User: How can a nanobody grip a site where exposed strand backbone and oily side chains lie among charged ones? The target is a gamma-butyrobetaine hydroxylase-like N-terminal domain-containing protein from Actinomycetota.

Target: MSPSASERQPDVTDITIERATMELRLEFDDGLSGTIGLTELRLNCPCATCRAARQAGRAPWPTSNSQQTLELTDASLVGAWGLGITWNDGHATGIYPFASLHDWIRLGRPGFTPDSGLGN

Starting nanobody: QVQLQESGGGLVQAGGSLRLSCAASGRISWTPVMGWYRQAPGKEREFVATILGFTLTNYADSVKGRFTISRDNAKNTVYLQMNSLKPEDTAVYYCAATNRLRKSETYPVSDMAYWGQGTQVTVSS

This is the structural model for those sequences.
Amino acid sequence: MSPSASERQPDVTDITIERATMELRLEFDDGLSGTIGLTELRLNCPCATCRAARQAGRAPWPTSNSQQTLELTDASLVGAWGLGITWNDGHATGIYPFASLHDWIRLGRPGFTPDSGLGN
Amino acid sequence: QVQLQESGGGLVQAGGSLRLSCAASGRISWTPVMGWYRQAPGKEREFVATILGFTLTNYADSVKGRFTISRDNAKNTVYLQMNSLKPEDTAVYYCAATNRLRKSETYPVSDMAYWGQGTQVTVSS
Repeated sequence: MSPSASERQPDVTDITIERATMELRLEFDDGLSGTIGLTELRLNCPCATCRAARQAGRAPWPTSNSQQTLELTDASLVGAWGLGITWNDGHATGIYPFASLHDWIRLGRPGFTPDSGLGN
Repeated sequence: QVQLQESGGGLVQAGGSLRLSCAASGRISWTPVMGWYRQAPGKEREFVATILGFTLTNYADSVKGRFTISRDNAKNTVYLQMNSLKPEDTAVYYCAATNRLRKSETYPVSDMAYWGQGTQVTVSS
């Protein structure tokens, strides 16, 4: 996926958090829309700790032996570029770039790199 | 779904202060956006203030510097501190919430999904 220098980055217009169905719905100004499960967001958190866990073959969640159901406890916009999420397991370090979420919906799988957002 | 209950309205003289509270409850009691709206007699309901998450606030121009929205996540409660009240602030004040974040400084009435029943604020001259 190669962005061209002449194309603007699609921007998010709406983010809907459906806690009852455990889904995040996204709409972008280029007409792309879709949903990502909240559990998939947590498992694919882009922060360094979660990336390291996945690279080592470990799931980043659950973080304890409890049967705690995953819950989103806060969500906010981070600057003009990302979505910050806090989870009920205390994890709050994940900031999801809108460009990465766009790629995720377009490709049907998490494919973002937090440091680049381009070349992958 | 979210149920919203306002309190703290009443009669106050111009220049005075009131603090409104809105308690959120129900199966899903937290939403990313909560806010206050008001409706004066014979007028349409209008935006007053919103808070996104815990900290990102937006205000109608007519209340900036006088009103402060805040949120206590532990109590699932949003507040509106109203200072330097004017007779023009007389209205029914409604708490509102939505699970839909938008990249916008204001959230018009049509963006809000859940509404309280309202609390009357009357400011006498």

Advisor: It has to cover nonpolar surface while giving partners to the polar groups it shields from water. All structures and binding changes here come from a computer model's assessment of predicted interfaces, not from measurement. Numbering is sequential along each chain, and residues are the nanobody's unless marked as the target's.

User: What happens in the first round, with L52D+N99V?

Advisor: L52 in CDR2 rests against target L77, and N99 in CDR3 hydrogen-bonds to the backbone of target I17. Predicted binding is much weaker. No reliable pose emerges to explain it, and the start remains the working design.

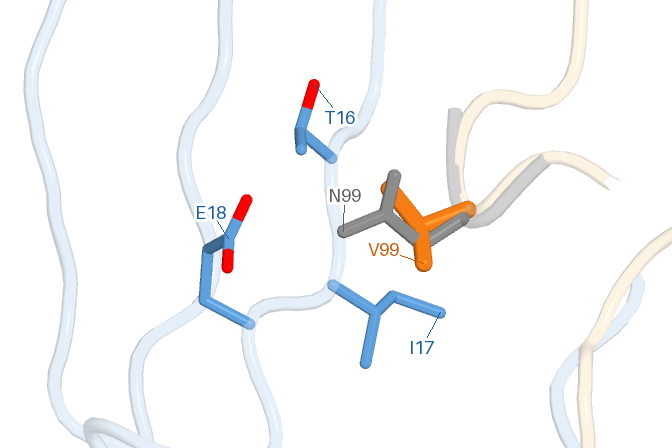
N99V overlaid on the earlier pose near target T16, I17 and E18, with the old side chain gray, the new one orange and target residues blue. The close-ups each come from a single predicted structure, whose polar contacts are dashed; only those that persist from model to model count as bonds in the text.

User: And N99K+L101H?

Advisor: N99 and L101 pair backbone to backbone with target I17 and I15, respectively. Computed binding goes down sharply. Again the pose is uncertain, and neither replacement can be singled out.

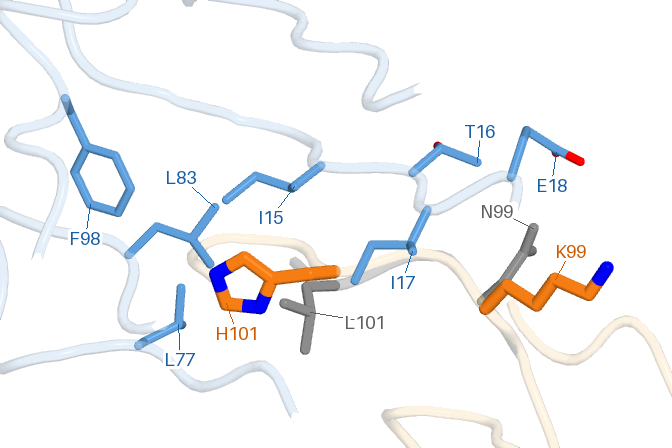
N99K+L101H overlaid on the earlier pose near target I15, I17 and L77.

User: What about L56N+L101I?

Advisor: L56 in CDR2 has no stable contact, while L101 lies against target I15. Predicted affinity increases greatly, making this the working design. N56 hydrogen-bonds to the backbone of target L77, and I101 keeps its pairing while also reaching that leucine. L52 gains contact with target A75 and S76. Both replacements may help secure this strand.

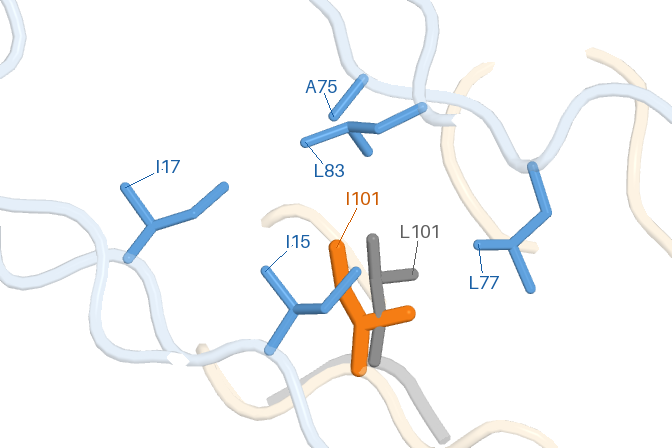
L101I beside target I15, I17 and L77.

User: From there, W30M+N99M?

Advisor: W30 in CDR1 covers target I17, L72, T73 and D74, and N99 bonds to target I17. The modelled interaction gets weaker. M30 touches only target R19, and M99 retains just the backbone pairing. Losing the broad aromatic ring plausibly contributes.

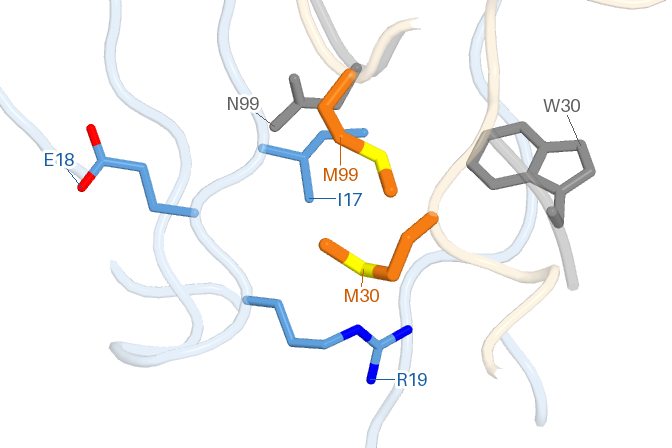
W30M+N99M near target I17, E18 and R19, with the old binder overlaid on the new pose.

User: How does L52K+N99Y fare?

Advisor: L52 spans target A75, S76 and L77, while N99 holds target I17. The pair is predicted to be severely damaging. Y99 keeps the backbone pairing and reaches target R19, but K52 finds no lasting contact and N56 releases target L77. Lysine may suit this uncharged patch poorly.

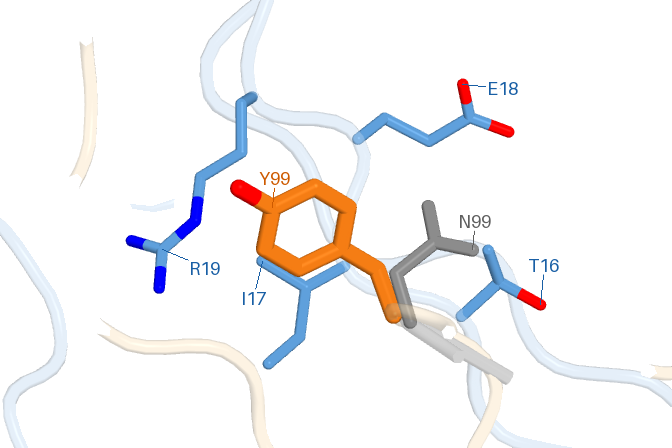
N99Y beside target I17, E18 and R19.

User: What does I101V do alone?

Advisor: I101 touches target I15 and L77. Predicted affinity decreases. Valine retains both neighbors, and new contacts even appear elsewhere, so the contacts don't explain the drop. Isoleucine's extra carbon may fill the space better.

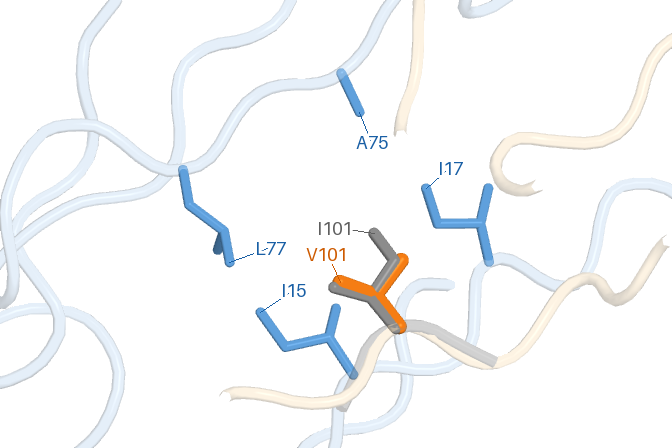
I101V among target I15, I17, A75 and L77.

User: And L52G?

Advisor: L52 lies along target A75, S76 and L77. Computed binding goes down. Glycine only grazes target L77, the pose shifts, and N56 loses its hydrogen bond. Leucine's bulk probably helps position the surrounding interface.

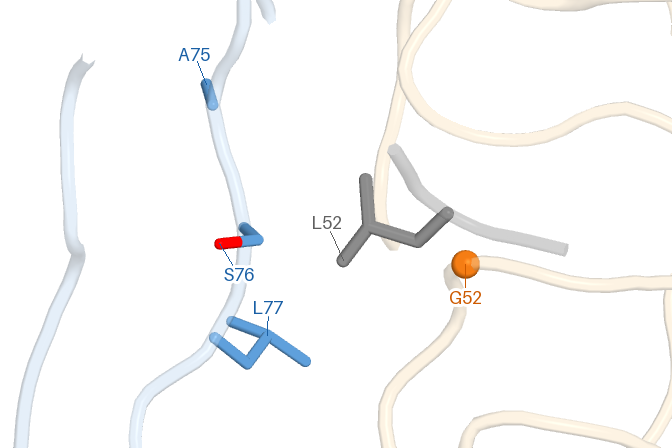
L52G opposite target A75, S76 and L77.

User: What comes of W30G+L52V?

Advisor: W30 covers the surface around target T73, and L52 the adjoining stretch to target L77. Predicted binding is weaker. Both smaller residues merely brush the target, and I101 loses its packing against target I15. Reduced surface coverage is a likely cause.

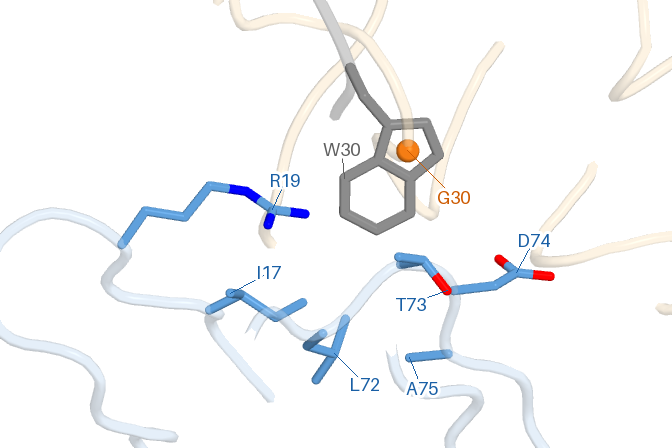
W30G near target I17, R19, L72, T73 and D74.

User: How about P32I+N99M?

Advisor: P32 in CDR1 and N99 both meet target I17. The pair is predicted to be tolerated, with essentially no change, and is not carried forward. I32 also reaches target L72 and D74, M99 meets target R19, and S29 bonds to target E71. Meanwhile W30 loses much of its packing and asparagine's side-chain bond disappears, so gains may offset losses.

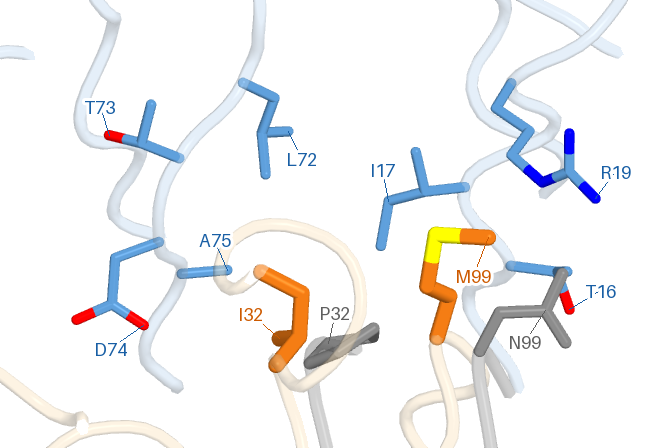
P32I+N99M near target I17, R19, L72 and D74.

User: And N99L+K103Y?

Advisor: N99 bonds to target I17. K103 in CDR3 forms a salt bridge with target D11, bonds to the backbones of target T13 and A80, and touches target V12 and F98. The modelled interaction gets far weaker. There is no trustworthy pose, though removing the positive charge could contribute.

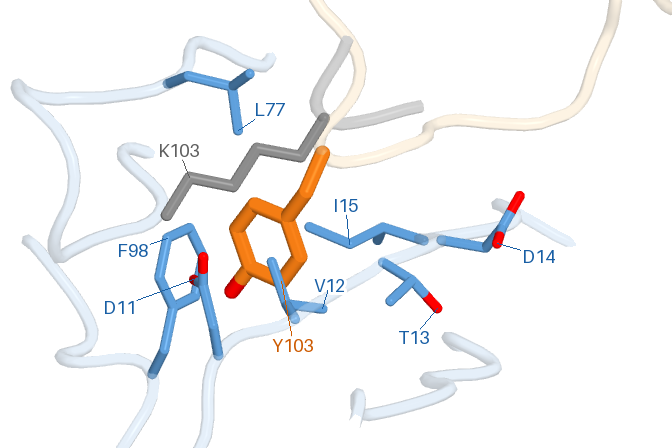
K103Y overlaid on the earlier pose near target D11, V12 and F98.

User: What happens with N56F+N99T?

Advisor: These asparagines hydrogen-bond to the backbones of target L77 and I17. Predicted affinity decreases steeply. F56 still touches target L77 and T99 keeps its backbone pairing, but both side-chain bonds vanish, perhaps leaving target backbone groups without partners.

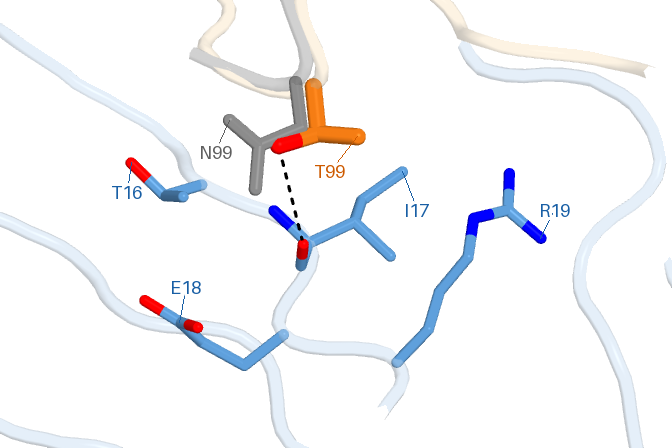
N99T beside target T16, I17 and E18.

User: What about T31E+K103R?

Advisor: T31 in CDR1 hardly reaches target R19, while K103 pairs with target D11. Predicted binding is stronger, and this becomes the working design. E31 forms a salt bridge with target R19, and R103 keeps lysine's contacts while adding packing against target T13. Elsewhere, K75 pairs with target D74, and E105 takes over N56's packing against target L77. Better charge matching may help, but neither replacement is tested alone.

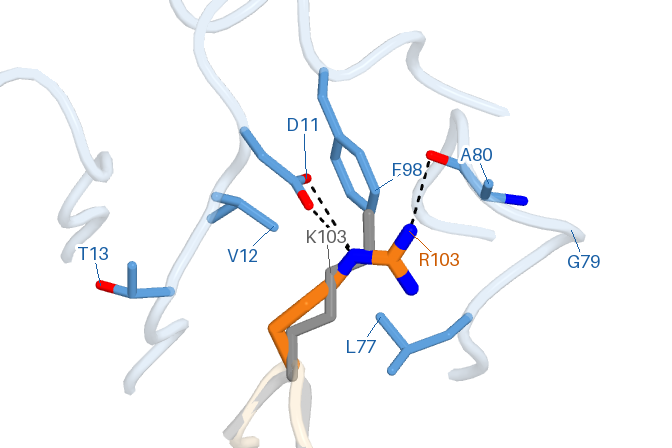
K103R among target D11, V12, T13, A80 and F98.

User: From there, L52V+N56D?

Advisor: L52 touches target S76 and L77, and N56 bonds to the latter's backbone. Computed binding goes down. Both new residues make only marginal contact, and the E31 and K75 salt bridges disappear. Valine may be too short, and aspartate lacks asparagine's side-chain hydrogen-bond donor.

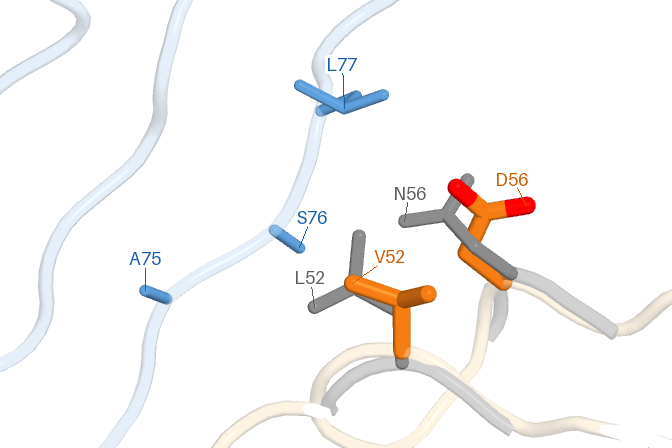
L52V+N56D opposite target A75, S76 and L77.

User: How does W30I+E31M fare?

Advisor: W30 spreads between target R19 and D74, and E31 pairs with that arginine. Predicted binding is much weaker. I30 scarcely meets the target, M31 has no consistent partner, and R103 loses some packing. Removing both ring and charge probably loosens CDR1's hold.

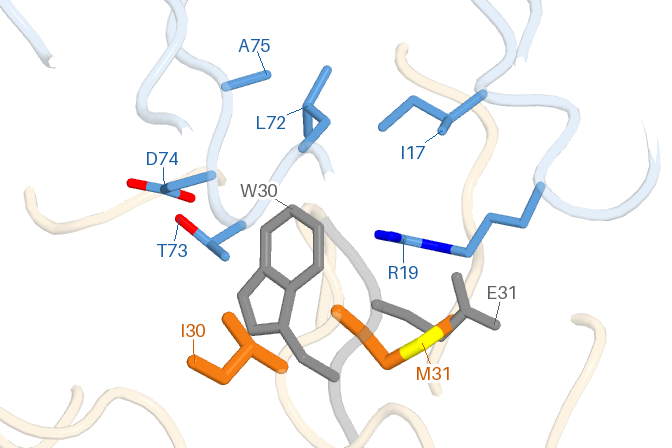
W30I+E31M near target I17, R19, T73 and D74.

User: And F54R?

Advisor: F54 in CDR2 only skims target D74. Predicted affinity increases, so the replacement joins the working design. R54 forms a salt bridge with target D74 in place of K75, and framework N73 gains hydrogen bonds to target T73 and D74. A cation likely suits this acidic spot better than a phenyl ring.

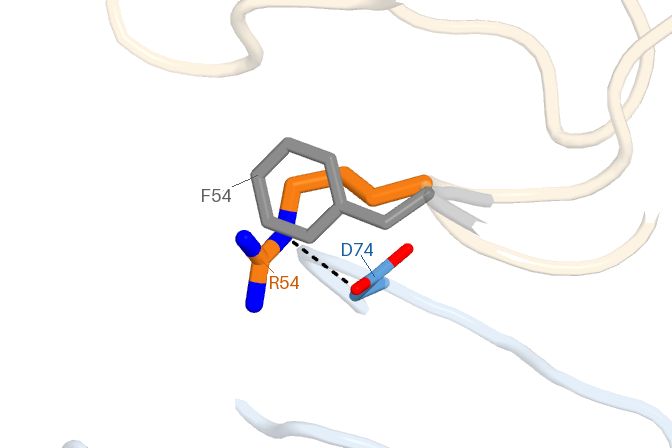
F54R beside target D74.

User: Which design ranks best overall?

Advisor: The one carrying T31E+F54R+L56N+L101I+K103R, whose predicted binding is far stronger than the start's.

Final nanobody: QVQLQESGGGLVQAGGSLRLSCAASGRISWEPVMGWYRQAPGKEREFVATILGRTNTNYADSVKGRFTISRDNAKNTVYLQMNSLKPEDTAVYYCAATNRIRRSETYPVSDMAYWGQGTQVTVSS

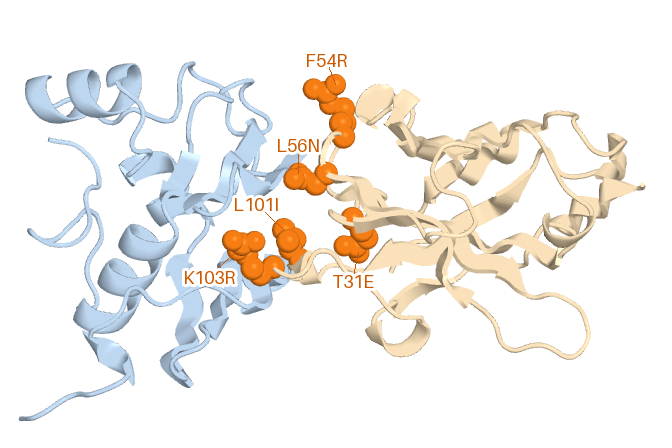
The whole final complex, with the target pale blue, the binder pale orange and side chains that differ from the start as orange spheres.

User: What does this target want from a binder?

Advisor: The predictions favor a CDR3 whose backbone pairs with target T13, I15 and I17, supported by well-fitted nonpolar side chains: isoleucine at 101, leucine at 52 and tryptophan at 30. They favor asparagines at 56 and 99 for bonding to target backbone, although M99 is tolerated alongside I32. Around these, they favor complementary charges: E31 for target R19, R54 for target D74, R103 for target D11, and the unvaried R102 for target D14.

Single replacements support the choices at 52, 54 and 101, while the other preferences rest on paired changes or contacts alone. The predictions argue against shrinking 30, 52 or 101, putting charge at 52, or removing the polar and charged partners at 31, 56 and 103.